Client: This site on a DUF3168 domain-containing protein from Bacillaceae mixes acidic and basic side chains with small nonpolar patches, spread over helices and an N-terminal loop. How can an antibody Fv satisfy such a surface?

The target sequence is: MIKQENKLAADLEGSFDLPVFVDEASEDELPADNNYFLIVYGDLFQTNTEGNLSQEVYVVFISEDNPQIESQSIDIVTLGVRVSGFVFSRSIKERIQKGETDDFFNRVTFIFRRLLKHER

The starting heavy and light chains are: VH: QVQLVQSGAEVKKPGSSVKVSCKASGGTYRNSAIGWVRQAPGQGLEWVGSVDLDSGETNYARKFQGRVTITADKSSNIAYMELTSLRFEDTAVYYCARVLGGYDDDTGDLETAFITVWGQGTTVTVSS VL: QSALTQPPSASGSPGQSVTISCTGTYNDIENYDFVSWYQQHAGKVPKLMIFEVDRRPSGVPDRFSGSKSGNTASLTVSGLQAEDEADYYCSSYDDDLGQFVFGGGTKLTVL

The two are predicted to dock like this:
């Protein structure tokens, strides 16, 4: 028996060898070195196409001292768009101060939309 | 960053039992499954079985059914593999491993399955 | 329940390419994307090199690639280097049994 996760979470863990959290993680679960993924499933939206729904999916990548962040961002987008029904929208790059120190970590939010095919 | 740390080497007599531990550390193991794979000297990899750390549900390869018991302690994130009625051919390195599958949210079909992280291995020697 | 067949050995000179095959007994490789490849240096633990047929973990050099055709998966190591000398195992997952299966392993020698 294997533990099943959604495919995006499994593929991110396999590709990056980093913890992947889905929808939430408590502060005591988060890695101290600030290297992890958080996947957040947003609200449902009605599309212009009758009978189809859309959902924003946020892939949040937290990293510190990461000289590979540009190439890894391309890999994350590439991995995400291979998930069935996913379309990449945009990314948002932020530098976040660690408490009151002069140290920073990166937060890159990749925004995908997924088409949810539903039958009546 | 995820690590699996196993208990130390064991020397056992034929007919006895061995219990190997595998502690997951360096992250969260919510929704985790631990597999056990063995490798006899000079031989290939052989699946033994698995346990879901959350539910305790197990799966054993047919070759080991009746001799293996795999358990989990959720509070400590430790999995155990016990092999009874030991034979000389049970001499092997026993690995624990994090096993992961990915399903499609829409269809529920399993789309990927792989082993992400291996423990360092526990050498079990069966000798008279 | 499937068995996976690998050649027992493979070899190449530095800078060359070597391909290791993994053939299933039942059309499970053809029908599913559960093939993984593991590298094991002598006396060491196995390491995931390829999963989902062709996906490479970020720490694995891009000279390692995976593919499949029919019921045969392949691991290709290009630009062969001395440190690539190791045993290589393919695996698949039998969803009906809920178990992984392994090939017999291929010893790759760098000449």
């Amino acid at each position: 028996m294997i533990k099943q996760e959604n495919k995006l979470a499994a593929d991110l863990e396999g590709s990056f060898d980093l913890p992947v959290f889905v929808d939430e993680a408590s502060e005591d679960e988060l890695p101290a070195d600030n290297n992890y993924f958080l996947i957040v499933y947003g609200d449902l939206f009605q599309t212009n196409t009758e009978g189809n729904l859309s959902q924003e999916v946020y892939v949040v990548f937290i990293s510190e001292d990461n000289p590979q962040i540009e190439s890894q961002s391309i890999d994350i987008v590439t991995l995400g768009v291979r998930v069935s029904g996913f379309v990449f929208s945009r990314s948002i790059k932020e530098r976040i101060q660690k408490g009151e120190t002069d140290d920073f970590f990166n937060r890159v939010t990749f925004i995908f939309r997924r088409l949810l095919k539903h039958e009546r | 960053q995820v690590q699996l740390v196993q208990s130390g080497a064991e020397v056992k007599k034929p007919g006895s039992s061995v219990k190997v531990s595998c502690k997951a550390s360096g992250g969260t193991y919510r929704n985790s499954a631990i597999g056990w794979v063995r490798q006899a000297p000079g031989q290939g990899l052989e699946w033994v079985g698995s346990v879901d750390l959350d539910s305790g549900e197990t799966n054993y390869a047919r070759k080991f059914q009746g001799r293996v018991t795999i358990t989990a302690d959720k509070s400590s994130n430790i999995a155990y593999m016990e092999l009874t009625s030991l034979r000389f051919e049970d001499t092997a390195v026993y690995y624990c491993a994090r096993v992961l599958g990915g399903y499609d949210d829409d269809t529920g079909d399993l789309e990927t399955a792989f082993i992400t992280v291996w423990g360092q291995g526990t050498t079990v020697t069966v000798s008279s | 329940q499937s068995a996976l067949t690998q050649p027992p050995s493979a070899s190449g000179s530095p800078g060359q390419s070597v391909t290791i095959s993994c053939t299933g007994t039942y059309n499970d490789i053809e029908n599913y994307d559960f093939v993984s490849w593991y590298q094991q240096h002598a006396g060491k633990v196995p390491k995931l090199m390829i999963f989902e047929v062709d996906r490479r973990p970020s720490g694995v050099p891009d000279r390692f690639s995976g593919s499949k055709s029919g019921n045969t998966a392949s691991l290709t190591v290009s630009g062969l280097q001395a440190e690539d000398e190791a045993d290589y195992y393919c695996s698949s997952y039998d969803d009906d049994l809920g178990q992984f299966v392994f090939g017999g392993g291929t010893k790759l020698t760098v000449l």

Consultant: It has to cover the nonpolar patches without stranding charges or backbone polar groups. All structures and binding verdicts here come from computation, not experiment. Numbering runs sequentially along each chain, with no antibody scheme. Each variant is made from, and compared with, the best design so far, the incumbent.

Client: What happens with heavy glycine 102 to leucine and tyrosine 103 to lysine, in CDR-H3?

Consultant: The modelled interface deteriorates sharply, and no reliable pose emerges. Originally, heavy Gly102 grazes target Glu5 to Lys7 and Ala10, while heavy Tyr103 rests against Gln4 to Asn6 and makes backbone hydrogen bonds with Glu5 and Lys7. Leucine may crowd this close approach, or lysine may repel Lys7; the pair cannot tell us which.

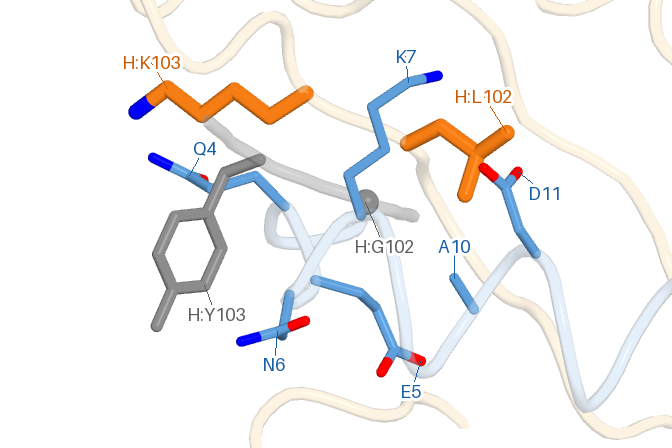
Heavy glycine 102 to leucine and tyrosine 103 to lysine near target Glu5, Asn6 and Lys7, with old side chains gray, new ones orange and target residues blue. Here and below, any dashes link polar atoms that lie close in one sampled model; the text follows the consensus of the predictions, so the two can differ.

Client: And light arginine 55 to isoleucine, in CDR-L2?

Consultant: Predicted affinity rises, and this becomes the incumbent. Arginine forms a salt bridge with target Asp11 but sits near the positive Lys7 and Arg82. Isoleucine packs against target Leu79 and Arg82, and light Pro57 now meets Ser15. Nonpolar contact and relief from repulsion apparently outweigh the lost bridge.

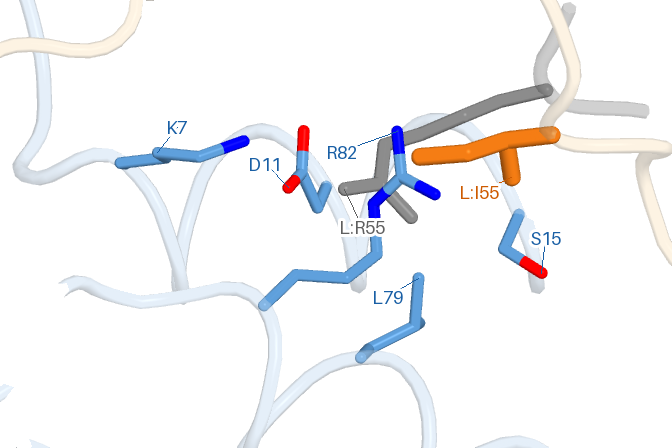
Light arginine 55 to isoleucine among target Lys7, Asp11, Leu79 and Arg82.

Client: How does heavy glycine 101 to alanine fare?

Consultant: The prediction is essentially unchanged, so the incumbent stays. Glycine's backbone hydrogen bond with target Glu5 gives way to faint contact with Glu5 and Ala10. The added methyl group seems tolerated in CDR-H3, without a net benefit.

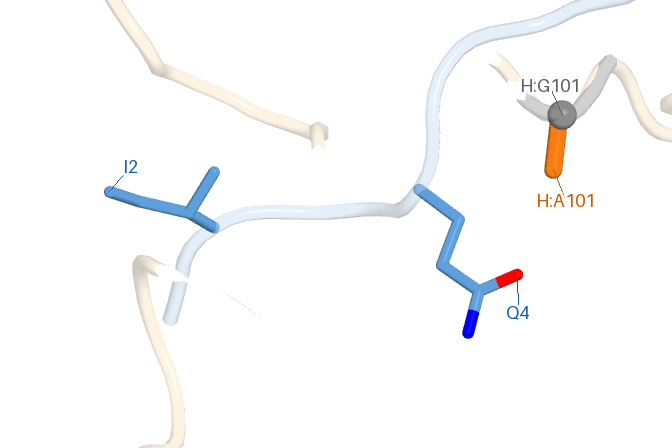
Heavy glycine 101 to alanine beside target Ile2 and Gln4.

Client: What about light tyrosine 93 to asparagine, in CDR-L3?

Consultant: It is far less likely to bind, by the model. The tyrosine ring covers target Ile2, whereas the small, polar asparagine finds no lasting contact. The pose moves, and heavy Gly101 and Tyr103 lose their backbone bonds with target Glu5. Covering Ile2 probably helps hold the whole N-terminal loop in register.

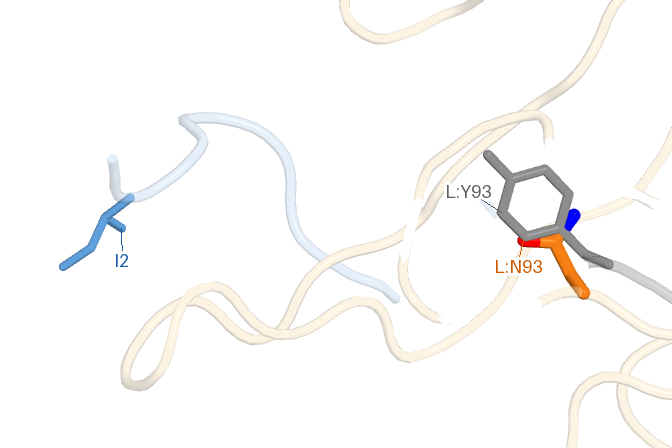
Light tyrosine 93 to asparagine near target Ile2.

Client: Suppose we combine heavy arginine 98 to tyrosine with leucine 100 to proline?

Consultant: That comes out far behind in the prediction. Tyrosine replaces the salt bridge to target Glu13 with a hydrogen bond and packing, while proline contacts Ala10 instead of Glu13. The binder shifts and loses its backbone bonds to Glu5, despite new contacts elsewhere. Either the missing charge or proline's constraint on CDR-H3 could be responsible.

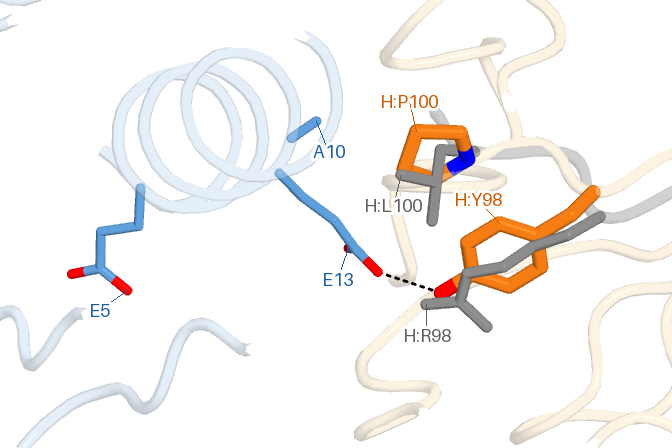
Heavy arginine 98 to tyrosine and leucine 100 to proline near target Glu5, Ala10 and Glu13.

Client: What does light glutamate 52 to tryptophan do?

Consultant: Predicted affinity falls steeply. This CDR-L2 glutamate bridges target Lys7 and Arg82, although it lies near the negative Asp11. Tryptophan packs against these residues but cannot pair with their charges, and heavy Phe114 loses contact with target Ala10. The position seems to need an acid more than extra surface.

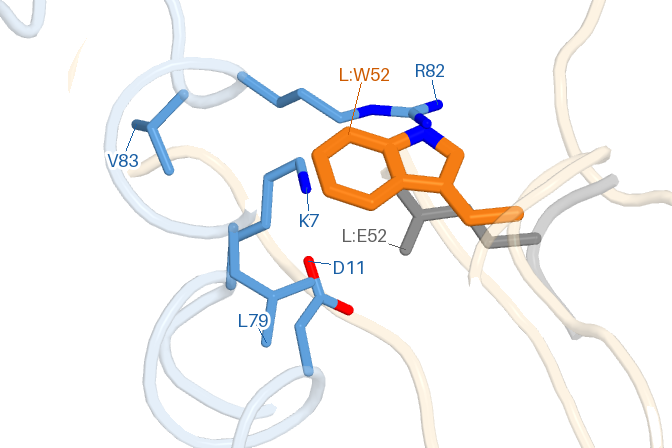
Light glutamate 52 to tryptophan among target Lys7, Asp11 and Arg82.

Client: And heavy glycine 102 to tryptophan with aspartate 105 to asparagine?

Consultant: The pair is expected to hurt badly. In the incumbent, heavy Gly102 skims target Glu5 to Lys7, and heavy Asp105 brushes Asn6, Tyr41 and Arg114. Neither replacement holds a contact, the pose changes, and the backbone bonds to Glu5 disappear. Bulk at 102 is again a suspect, but the lost charge at 105 may matter too.

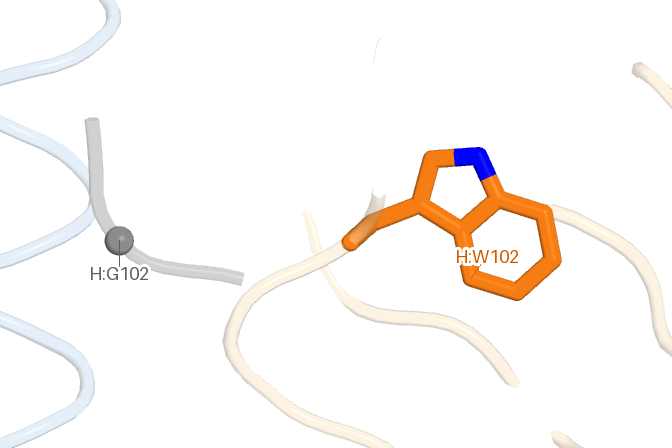
Heavy glycine 102 to tryptophan, with the old binder laid onto the new pose and no target residue close enough to draw.

Client: What of heavy phenylalanine 114 to tyrosine, also in CDR-H3?

Consultant: The modelled interface deteriorates. Phenylalanine lies against target Ala10 and Gly14, small residues that leave a flat patch on the helix. Tyrosine hydrogen-bonds to their backbone but keeps packing only on Gly14. Those bonds may not repay the cost of taking a hydroxyl out of water.

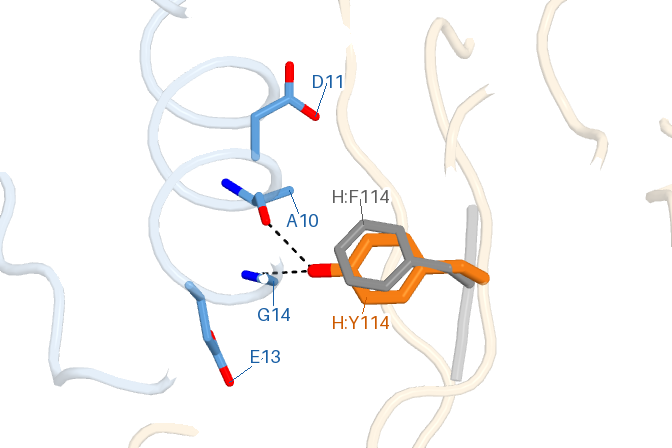
Heavy phenylalanine 114 to tyrosine beside target Ala10 and Gly14.

Client: How about heavy glycine 101 to alanine together with light isoleucine 55 to lysine?

Consultant: This variant is much less likely to bind, by the model. Alanine trades the backbone bond with target Glu5 for packing on Gln4. Lysine still reaches target Leu79 but puts positive charge back near Lys7 and Arg82, and light Glu52 and Asp54 lose their salt bridges to Arg82. Since the alanine alone is neutral, lysine is the likelier cause, which fits the gain from removing arginine here.

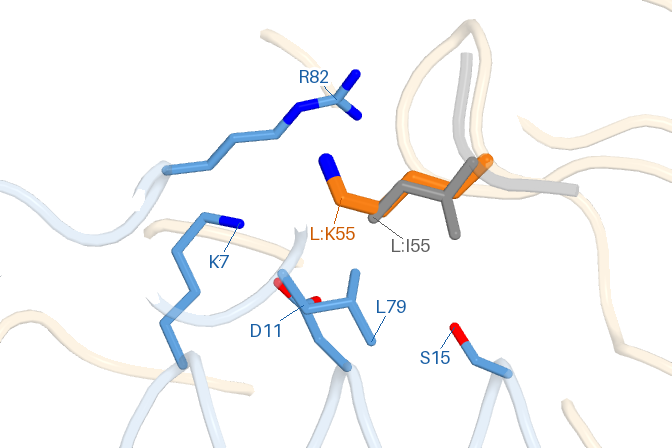
Light isoleucine 55 to lysine near target Lys7, Leu79 and Arg82.

Client: And heavy glycine 101 to alanine together with heavy tyrosine 103 to glycine?

Consultant: The modelled interface improves, and both substitutions join light Ile55 in the incumbent. Heavy Ala101 now packs on target Ile2 while keeping the backbone bond with Glu5. Heavy Gly103 gives up tyrosine's contact with Gln4 but retains the backbone bonds with Glu5 and Lys7, and heavy Gly108 gains a hydrogen bond to Gln4. Removing the ring may let the loop settle better. Alanine alone brings no gain, but the glycine is never tested alone, so the benefit may need both.

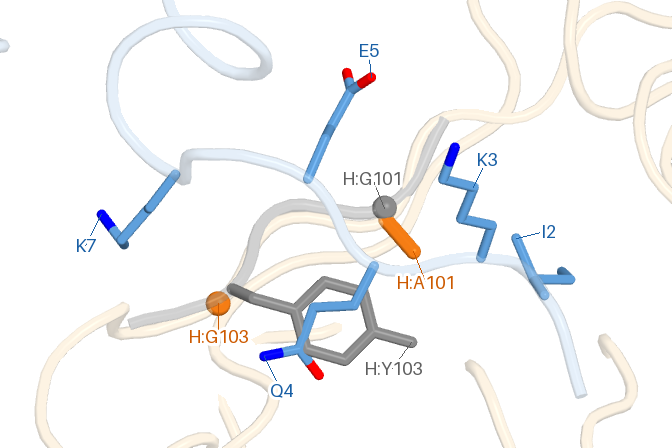
Heavy glycine 101 to alanine and tyrosine 103 to glycine alongside target Ile2, Gln4, Glu5 and Lys7.

Client: What comes of heavy alanine 33 to tyrosine, in CDR-H1, with light glycine 98 to aspartate, in CDR-L3?

Consultant: Predicted affinity holds about level, and neither is kept. Both original residues make only glancing contact. Tyrosine now packs on target Ile2, and aspartate hydrogen-bonds to the backbone of Met1. However, heavy Val99 loses Ile2, so the new contacts may largely replace existing ones.

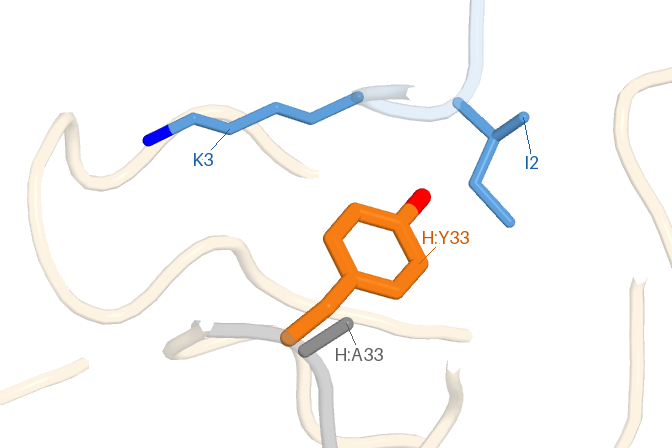
Heavy alanine 33 to tyrosine near target Ile2 and Lys3.

Client: What about heavy threonine 112 to isoleucine, in CDR-H3?

Consultant: It comes out behind in the prediction. Threonine sits loosely by target Lys7, Ala10 and Asp11. Isoleucine presses on Lys7, but heavy Phe114 loses Ala10, and light Glu52 loses a backbone hydrogen bond to Arg82. The larger, nonpolar side chain may unsettle its neighbours.

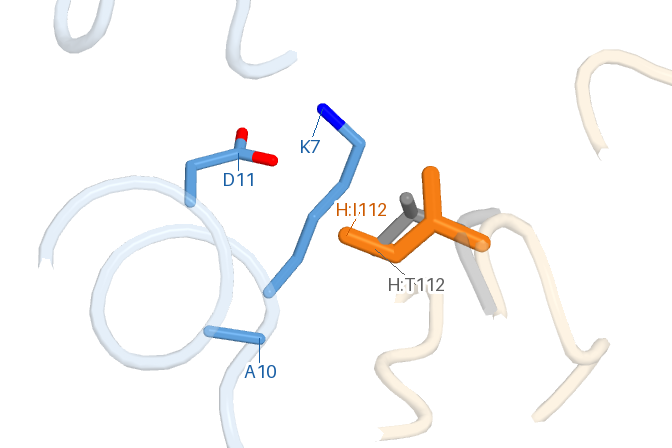
Heavy threonine 112 to isoleucine beside target Lys7, Ala10 and Asp11.

Client: And heavy leucine 100 to phenylalanine combined with threonine 112 to isoleucine?

Consultant: Predicted affinity falls here too. Phenylalanine covers target Ala10 and Glu13 as leucine does, and isoleucine packs on Glu5, Lys7 and Ala10. Heavy Asp52 gains a salt bridge to target Lys3, but heavy Val99 and Ala101 lose Ile2, and Ala101 loses its bond with Glu5. Isoleucine is already unfavorable alone, so we can say only that phenylalanine does not rescue it.

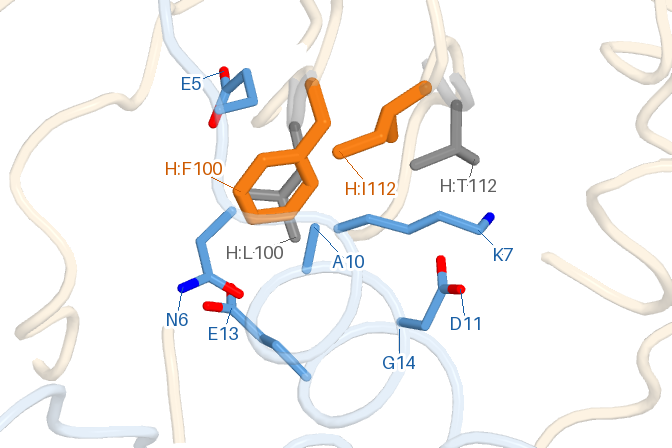
Heavy leucine 100 to phenylalanine and threonine 112 to isoleucine near target Glu5, Lys7, Ala10 and Glu13.

Client: How do heavy phenylalanine 114 to isoleucine and light phenylalanine 100 to glutamate fare?

Consultant: The modelled interface deteriorates severely. The heavy ring covers target Ala10 and Gly14, the light ring covers Ile2, and neither replacement maintains contact. The binder moves, breaking the backbone bonds to Glu5. Isoleucine lacks a flat face and glutamate suits a nonpolar patch poorly, but their shares of the loss cannot be separated.

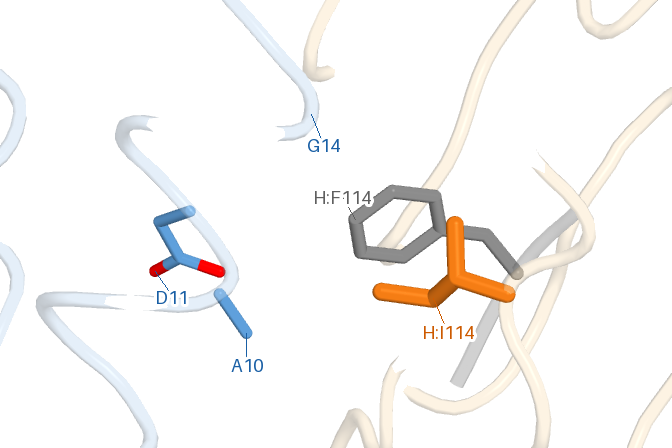
Heavy phenylalanine 114 to isoleucine near target Ala10, Asp11 and Gly14.

Client: And heavy aspartate 109 to isoleucine with glutamate 111 to glutamine?

Consultant: The prediction scarcely moves, so the incumbent stands. Position 109 only grazes target Gln4 with either side chain, and glutamine rests on Lys7 as glutamate does. Heavy Asp106 gains a salt bridge to target Arg114, without net benefit. These CDR-H3 charges appear dispensable, at least when removed together.

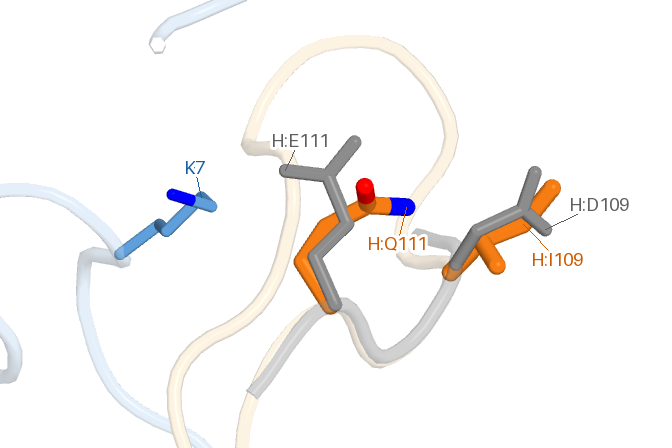
Heavy aspartate 109 to isoleucine and glutamate 111 to glutamine near target Lys7.

Client: Which design is best overall?

Consultant: The one carrying light arginine 55 to isoleucine, heavy glycine 101 to alanine and heavy tyrosine 103 to glycine. It comes out far ahead of the start in the prediction, with a confidently modelled interface.

Its sequence is: VH: QVQLVQSGAEVKKPGSSVKVSCKASGGTYRNSAIGWVRQAPGQGLEWVGSVDLDSGETNYARKFQGRVTITADKSSNIAYMELTSLRFEDTAVYYCARVLAGGDDDTGDLETAFITVWGQGTTVTVSS VL: QSALTQPPSASGSPGQSVTISCTGTYNDIENYDFVSWYQQHAGKVPKLMIFEVDIRPSGVPDRFSGSKSGNTASLTVSGLQAEDEADYYCSSYDDDLGQFVFGGGTKLTVL

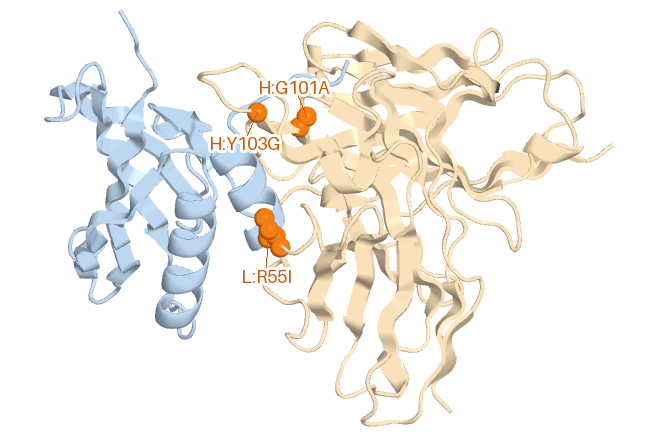
The final complex, with the target pale blue, the binder pale orange and the side chains that differ from the start as orange spheres.

Client: So what does this target want from a binder?

Consultant: The predictions favor nonpolar cover for target Ile2, from light Tyr93 and Phe100 and heavy Val99 and Ala101. They favor small residues at heavy 101 to 103, where the backbone pairs with target Glu5 and Lys7. The helix appears to suit a plain aromatic ring at heavy 114, over Ala10 and Gly14, with heavy Leu100 alongside and heavy Arg98 countering Glu13. Around target Lys7, Leu79 and Arg82, they favor an acid at light 52 and an uncharged, nonpolar residue at light 55.

Positive charge at light 55, tryptophan at light 52, a small polar residue at light 93, tyrosine at heavy 114 and isoleucine at heavy 112 are all expected to hurt. Bulk at heavy 102 and proline at heavy 100 look risky, though that evidence comes only from paired substitutions.